Nanobody edits against a Janibacter carboxylesterase

The target was pimeloyl-ACP methyl ester carboxylesterase from Janibacter, possibly a single domain of it.

Target sequence: MTDDLTRPVALIGTDPGTPPPGMTTITVSGDDRDQSADSAAVQLAEAAHVVAIGADAPGALSLAARHVEHVVSLVLVDPDVRLDDPVHLTTMDAVTVPTLVIASAPTPDHPVEEAQSIAGGIDNGVFVIIDGSEAPTLVNRPASVIEWASAFMSIAEGLAEARNDLITTVDKS

Starting nanobody, numbered sequentially along the chain: QVQLVESGGGLVQVGGSLRLSCVVSGSIFSKNFMGWYRQAPGKRREMVADILSNGRTSYAGSVKGRFTISRDNAKKTSYLQMNNVKPEDTGVYYCRLLSYGFYWGQGTQVTVSS

The two are predicted to dock like this:
Amino acid sequence: MTDDLTRPVALIGTDPGTPPPGMTTITVSGDDRDQSADSAAVQLAEAAHVVAIGADAPGALSLAARHVEHVVSLVLVDPDVRLDDPVHLTTMDAVTVPTLVIASAPTPDHPVEEAQSIAGGIDNGVFVIIDGSEAPTLVNRPASVIEWASAFMSIAEGLAEARNDLITTVDKS
Amino acid sequence: QVQLVESGGGLVQVGGSLRLSCVVSGSIFSKNFMGWYRQAPGKRREMVADILSNGRTSYAGSVKGRFTISRDNAKKTSYLQMNNVKPEDTGVYYCRLLSYGFYWGQGTQVTVSS
Repeated sequence: MTDDLTRPVALIGTDPGTPPPGMTTITVSGDDRDQSADSAAVQLAEAAHVVAIGADAPGALSLAARHVEHVVSLVLVDPDVRLDDPVHLTTMDAVTVPTLVIASAPTPDHPVEEAQSIAGGIDNGVFVIIDGSEAPTLVNRPASVIEWASAFMSIAEGLAEARNDLITTVDKS
Repeated sequence: QVQLVESGGGLVQVGGSLRLSCVVSGSIFSKNFMGWYRQAPGKRREMVADILSNGRTSYAGSVKGRFTISRDNAKKTSYLQMNNVKPEDTGVYYCRLLSYGFYWGQGTQVTVSS
């Protein structure tokens, strides 16, 4: 539960499923990462913490890069990206929001290079490993994912106090 | 202005121990991340350990059980205790802070000799 957050938490994806408590889902559409990002941006009524899992990570990265006013922070769980893709590399260079990457490592030898490289390619990236667990990490270790993500999001909200660009809910006045 | 100053690096024999410290000067939020990352020549910087302001930790698989991250919030300091070091632990160790901004230290060299 993300009780001390003042911004919404949105799980975005093409088939995001049932979100953990305290998150809402945004189902994205589109043929590529940029169209998925545009789909998410239209649906975000106010700036949010954005969570994406697996193959939905490229769209979430594009959202953070191209629609920064919609994104307070970015959390990628078990991201599935191609690190040798020039479009991905350009997208990572453009991400300025606090970004947390979470991966499982069921054994010390488990490869985490893809997730580590995403976090390392983003200036404000942080990498967290949940050991003794297998992907999908949000299914197998939901409490651990929520604990790290909510703590990170709380820090990101403190950082966001200096931002004047974040979209807000349409004023009812 | 926030500055991060690492200390404690140097030469250590395989199987030995070394303790790194990182002192933060300047104002930081009470809720923050500190961490240690490392970089070997020709490789990308990789995560070693993270610690939240509430004490929760995470470790790279290659160091778990051998390295311990800790912090002293009153001193605004993080520590990396490196035990049973291996040649692959050689590199420049950077402390990291996520607070009012995203900060790196200048790095401290750790060299593991056989």

Every structure here, and every gain, loss or lack of change, was estimated by computation rather than measured.

1. The first candidate had glutamine in place of Phe33 and tryptophan in place of Thr57. The modelled interaction was much weaker than for the starting design, which remained the reference. In CDR1, Phe33 had lain against target Val126, Trp148, Phe152 and Ile155; glutamine kept only Val126, and binder Leu52 lost target Ala151. Position 57 grazed target Trp148 either way. A polar amide probably suited this hydrophobic patch poorly, though the edits were not separated.

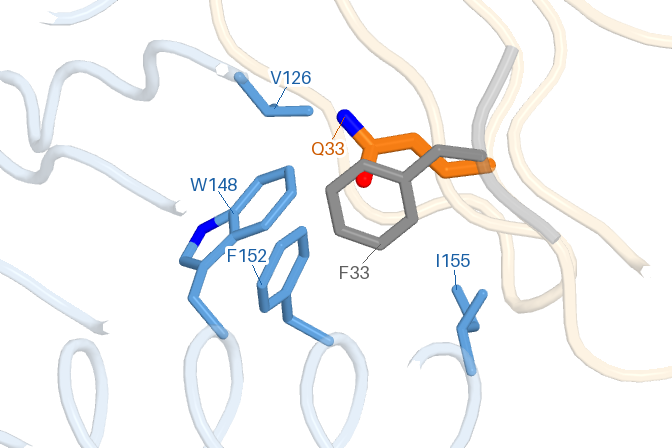
Glutamine in place of Phe33 near target Val126, Trp148, Phe152 and Ile155, with the old side chain gray, the new one orange and target residues blue. These views use one predicted model apiece and draw its polar contacts as dashes; the discussion ignores those that don't recur across predictions.

2. Serine in place of Leu98 and asparagine in place of Phe102, both in CDR3, weakened the modelled interaction. Leucine had rested on target Phe152 and Ile155, whereas serine only brushed Ile155. Asparagine formed a hydrogen bond to target Asn124 but gave up the ring's contacts with Pro98 and Leu159. Shedding nonpolar surface at both positions may have outweighed that bond.

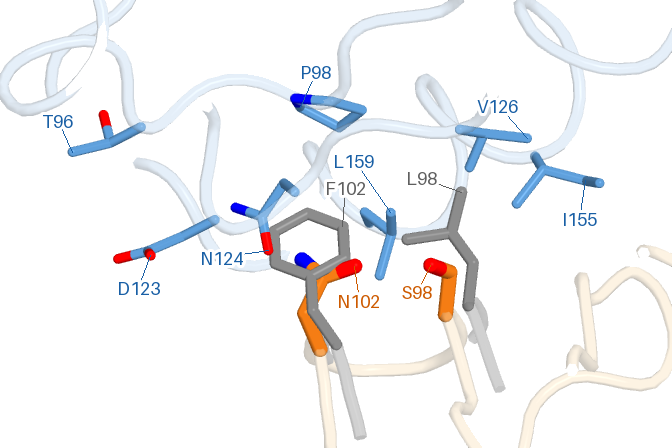
Serine in place of Leu98 and asparagine in place of Phe102, with target Pro98, Asn124, Ile155 and Leu159.

3. With leucine in place of Tyr59 and proline in place of Leu98, the nanobody was far less likely to bind, by the model. It could not be placed reliably on the target. Tyr59, in CDR2, had only skimmed target Ile129. Proline removed leucine's hydrophobic reach and a backbone NH, and may have distorted CDR3.

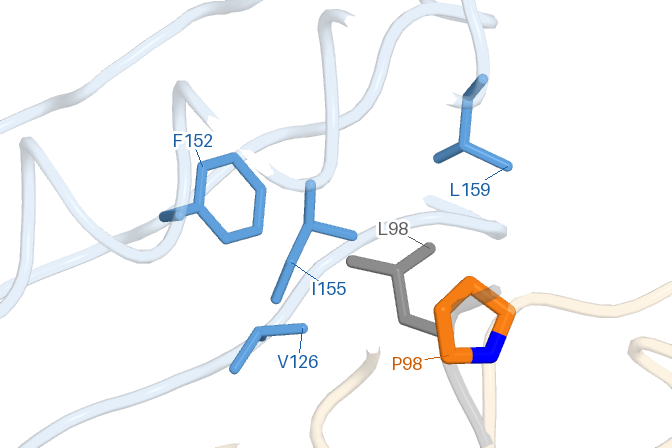
Proline in place of Leu98, overlaid on the reference pose near target Phe152 and Ile155.

4. Asparagine in place of Ser58 and leucine in place of Tyr100 gave a weaker modelled interaction. In CDR2, asparagine preserved serine's hydrogen bond to the target Ile129 backbone and its contact with Trp148, and added Val128. Position 100, in CDR3, stayed marginal to target Leu159. Binder Leu98 lost target Ile155, but the contacts at the edited sites did not explain the decline.

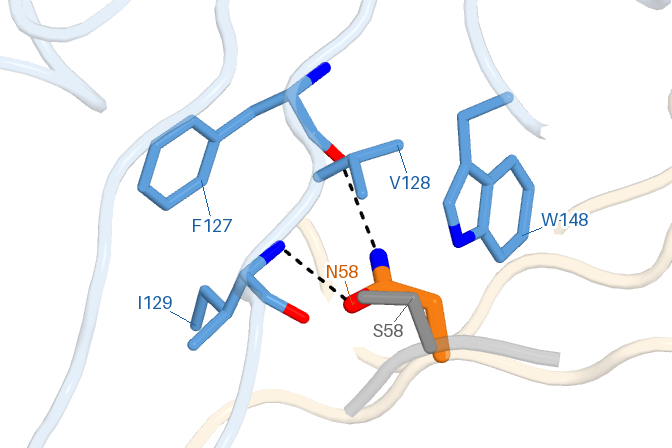
Asparagine in place of Ser58, with target Val128, Ile129 and Trp148.

5. This candidate carried methionine in place of Asp50, lysine in place of Arg96 and valine in place of Ser99. It was less likely to bind, by the model. In CDR2, methionine made fuller contact than aspartate, reaching target Val126, Val128 and Trp148, while position 99 still just brushed Leu159. In CDR3, Arg96 had hydrogen-bonded to the target backbone at Asp123 and Gly125; lysine held only Asp123. Arginine's broad guanidinium group may bridge such carbonyls better.

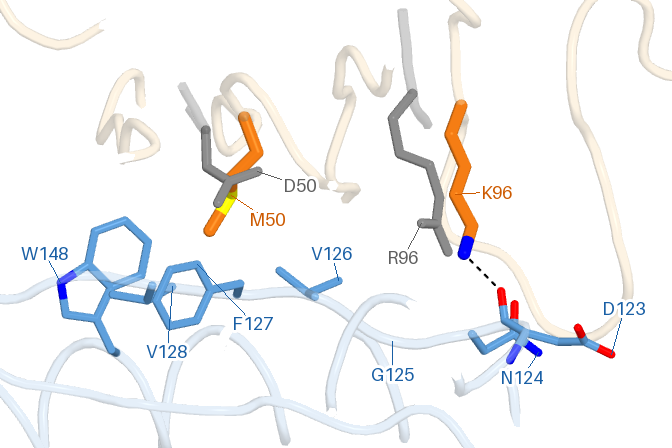
Methionine in place of Asp50 and lysine in place of Arg96, with target Asp123, Gly125, Val126, Val128 and Trp148.

6. Glutamate in place of Asp50 and alanine in place of Ser99 strengthened the modelled interaction, and this candidate became the reference. Aspartate had only skimmed the target; glutamate, one methylene longer, settled against Val126 and Trp148. Alanine lightly met target Ile155 and Leu159. Binder Met47 gained a backbone hydrogen bond to target Gln116, while Arg96 lost its bond to target Gly125. Extra reach with the charge retained may have helped, though neither edit was tested alone.

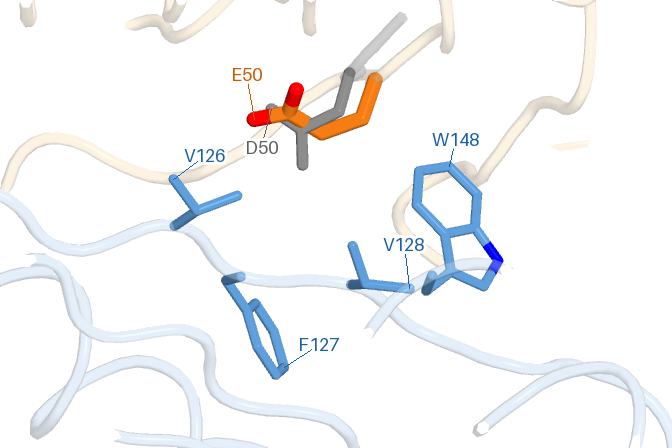
Glutamate in place of Asp50, with target Val126, Phe127, Val128 and Trp148.

7. Phenylalanine in place of Leu98 and valine in place of Tyr100 left the modelled interaction about the same, and the reference stood. The ring kept target Phe152 and Ile155 and added Pro98 and Ala156; position 100 remained peripheral. Binder Phe102 also reached target Gly125, and binder Trp104 hydrogen-bonded to the target Asp123 backbone. Position 98 seemed to accept a larger hydrophobic group, but more contacts brought no net gain.

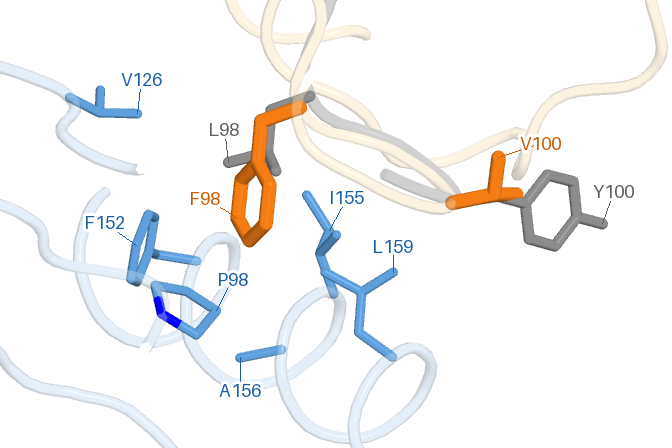
Phenylalanine in place of Leu98 and valine in place of Tyr100, with target Pro98, Phe152, Ile155, Ala156 and Leu159.

8. With phenylalanine in place of Leu52 and valine in place of Ser58, the modelled interaction became much weaker. In CDR2, the ring met target Trp148 and Ala151 as leucine had. Valine, lacking a hydroxyl, lost the hydrogen bond to the target Ile129 backbone. Binder Phe33 also lost target Trp148, Ala151 and Phe152, perhaps through crowding. Small gains at binder Arg96 and Leu98 evidently did not compensate.

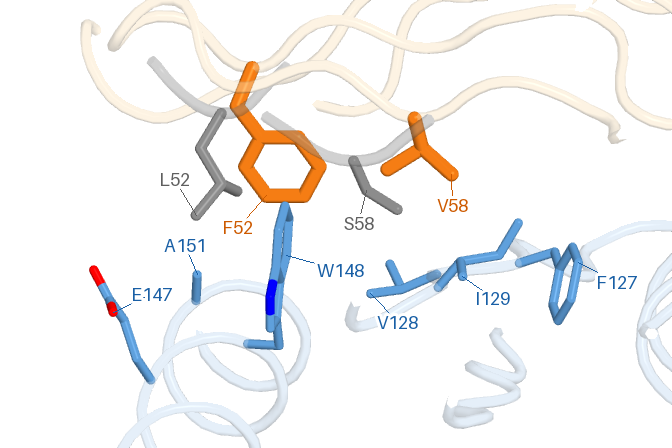
Phenylalanine in place of Leu52 and valine in place of Ser58, with target Ile129, Trp148 and Ala151.

9. Arginine in place of Tyr100 and leucine in place of Phe102 made binding less likely, by the model. Arginine reached target Gly158 and formed a salt bridge with Glu161. Leucine kept target Asn124 but lost the ring's contacts with Pro98, Val126 and Leu159, with no hydrogen bond in return. A salt bridge at the edge, where water competes, may have been worth little.

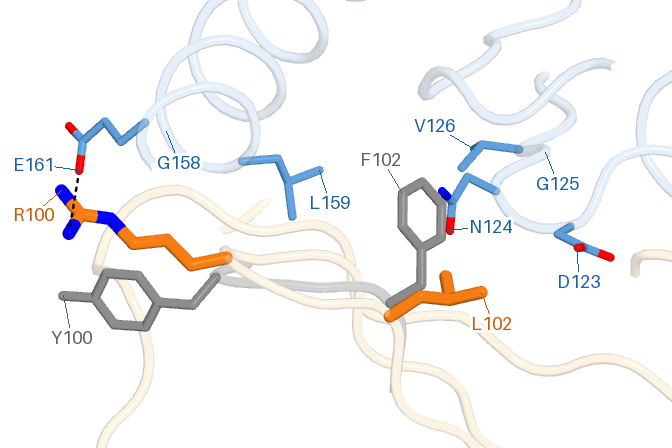
Arginine in place of Tyr100 and leucine in place of Phe102, with target Asn124, Val126, Gly158, Leu159 and Glu161.

10. Leucine in place of Phe33 and proline in place of Arg56 gave a stronger modelled interaction and a new reference. Leucine retained only Trp148 from the ring's broad target patch. Proline, in CDR2, stayed against target Glu147 and Trp148 but lost arginine's salt bridge to Glu147 and hydrogen bond to Ser144. Elsewhere, binder Lys31 gained a hydrogen bond to target Ser154, Met47 reached target Ile129, and Arg96 regained target Gly125, while binder Asn54 and Phe102 lost contacts. A smaller nonpolar residue and a stiffer loop may have let the nanobody seat better.

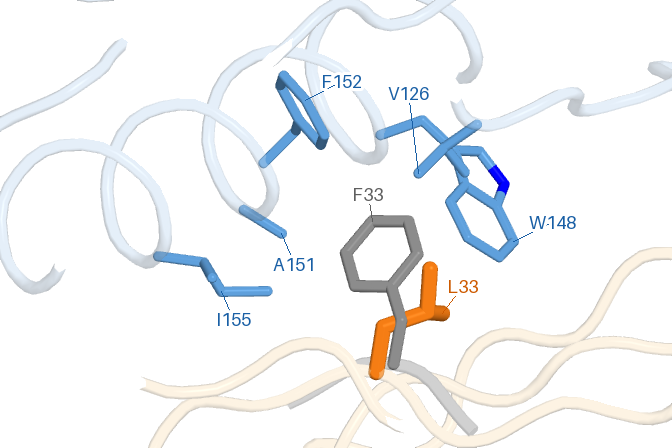
Leucine in place of Phe33, with target Val126, Trp148, Ala151, Phe152 and Ile155.

11. The candidate with lysine in place of Ser58 and phenylalanine in place of Tyr100 was far less likely to bind, by the model. Lysine lay along target Val128 and Trp148 without serine's hydrogen bond to the Ile129 backbone. Phenylalanine met target Gly158 more loosely than tyrosine, and binder Phe29 lost target Ile155. A long, charged side chain probably fitted poorly where a short hydroxyl had met the strand.

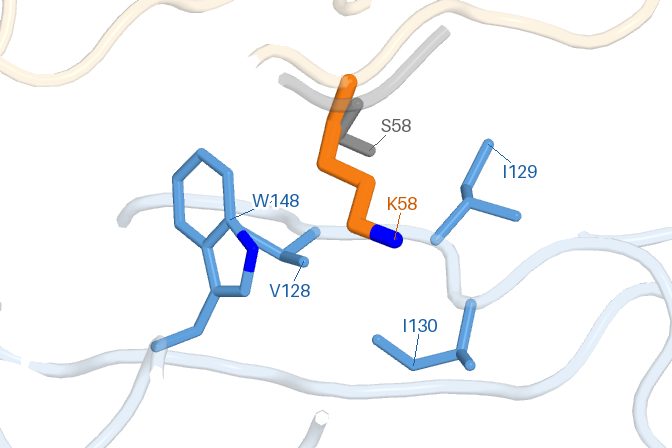
Lysine in place of Ser58, with target Val128, Ile129 and Trp148.

12. Isoleucine in place of Ala99 and tryptophan in place of Tyr100 weakened the modelled interaction. Neither added anything: position 99 still grazed target Ile155 and Leu159, and position 100 still rested on Gly158. Binder Phe29 lost target Ile155, and framework Arg44 lost its hydrogen bond to target Ser117. The contacts offered no clear cause.

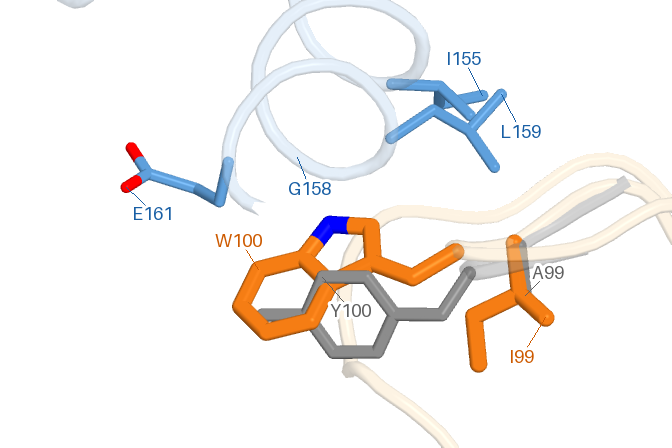
Isoleucine in place of Ala99 and tryptophan in place of Tyr100, with target Ile155, Gly158 and Leu159.

13. With serine in place of Phe29, methionine in place of Ala99 and asparagine in place of Phe102, the modelled interaction grew stronger, and the candidate became the reference. Serine, in CDR1, gave up target Ile155, and methionine stayed peripheral. Asparagine traded the ring's packing for hydrogen bonds to target Asn124 and the Asp123 backbone, which binder Arg96 now also bonded. Binder Leu98 shifted from target Phe152 to Leu159, while binder Lys31 and Arg44 lost hydrogen bonds. Asn102 had also appeared in candidate 2, alongside Ser98, so its polar contacts may pay off only in some settings, such as with position 98 still hydrophobic.

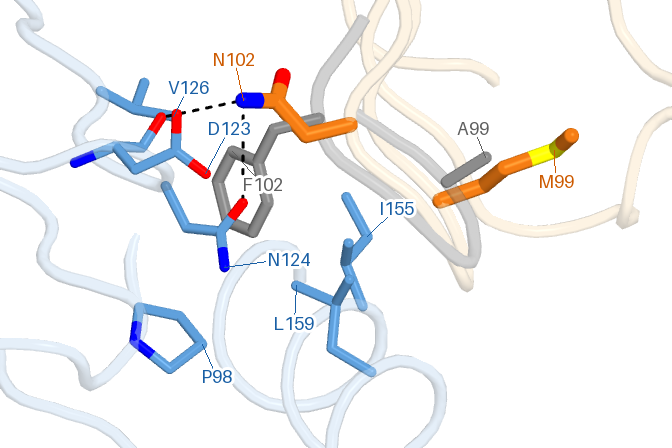
Methionine in place of Ala99 and asparagine in place of Phe102, with target Asp123, Asn124, Ile155 and Leu159.

14. Asparagine in place of Pro56 and leucine in place of Tyr100 made the nanobody less likely to bind, by the model. Asparagine kept proline's contacts and added a hydrogen bond to target Glu147, and leucine moved onto target Gly158. However, binder Arg96 lost its bond to the target Asp123 backbone. Proline's rigidity may have mattered more than a polar link to Glu147.

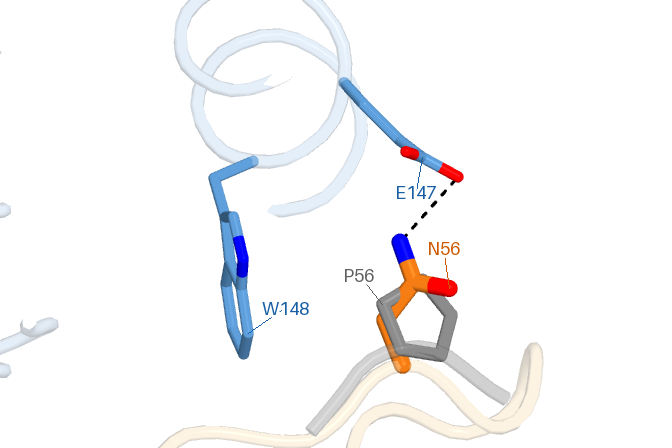
Asparagine in place of Pro56, with target Glu147 and Trp148.

15. Arginine in place of Leu52 and threonine in place of Ser58 left binding far less likely, by the model. No dependable arrangement of the complex emerged. Arginine would have brought a charge to the nonpolar surface of target Trp148 and Ala151, and threonine's extra methyl might have crowded the bond to the target Ile129 backbone.

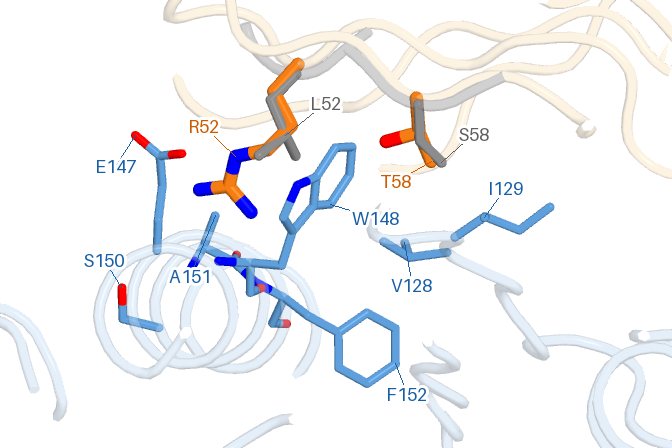
Arginine in place of Leu52 and threonine in place of Ser58, overlaid on the reference pose near target Ile129, Trp148 and Ala151.

16. With glycine in place of Ser58 and isoleucine in place of Asn102, the candidate was much less likely to bind, by the model. Its position on the target was uncertain. Neither new residue had a side chain able to hydrogen-bond, so links to target Ile129, Asp123 and Asn124 were presumably lost together.

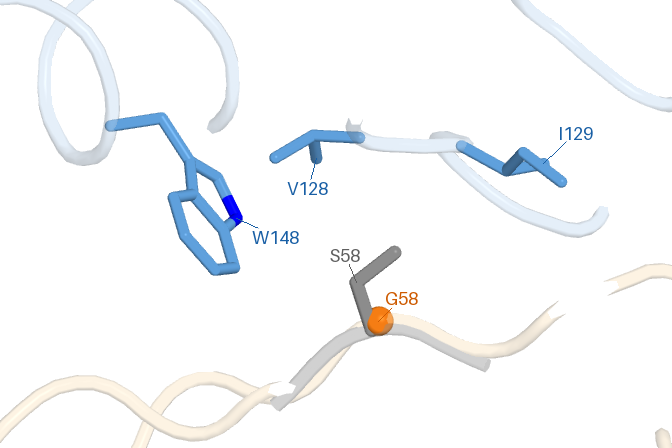
Glycine in place of Ser58, with target Val128, Ile129 and Trp148.

Candidate 13 was the best overall, with a confidently predicted interface and a much stronger modelled interaction than the starting design. It carried Ser29, Leu33, Glu50, Pro56, Met99 and Asn102.

Final sequence: QVQLVESGGGLVQVGGSLRLSCVVSGSISSKNLMGWYRQAPGKRREMVAEILSNGPTSYAGSVKGRFTISRDNAKKTSYLQMNNVKPEDTGVYYCRLLMYGNYWGQGTQVTVSS

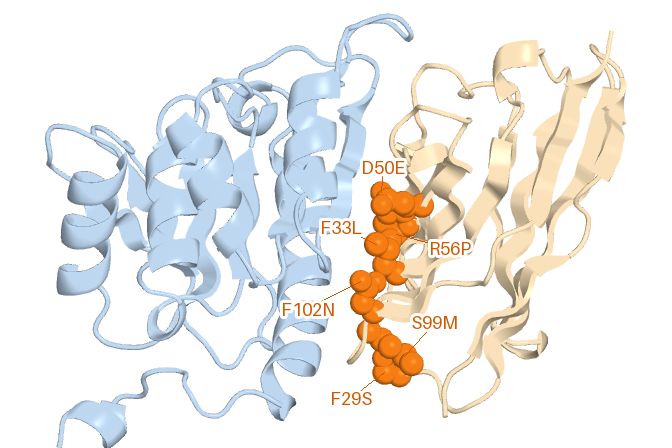
The final complex, with the target pale blue, the binder pale orange and side chains that differ from the start as orange spheres.

Against this target, the predictions favored moderately sized nonpolar side chains over the helical surface, paired with hydrogen bonds to the exposed backbone beside it. Binder Leu33, Leu52 and Pro56 gathered around target Trp148, and binder Leu98 covered target Ile155 and Leu159, with phenylalanine also tolerated at 98. Binder Ser58 bonded to the target Ile129 backbone, Arg96 to the target Asp123 and Gly125 backbone, and Asn102 to target Asp123 and Asn124. Framework Met47 lay on target Phe127 and Ile129, while binder Lys31 and Lys64 formed salt bridges with target Asp4 and Asp131. Glutamate at binder position 50 was part of a predicted gain.

The predictions argued most consistently against replacing Ser58, since every candidate that did so fared worse. They also disfavored glutamine at 33, phenylalanine or arginine at 52, lysine at 96, and serine or proline at 98, and no candidate that replaced Tyr100 improved. Because edits always came in groups, these preferences remain inferences, but extra bulk or extra contacts did not reliably strengthen the modelled interaction.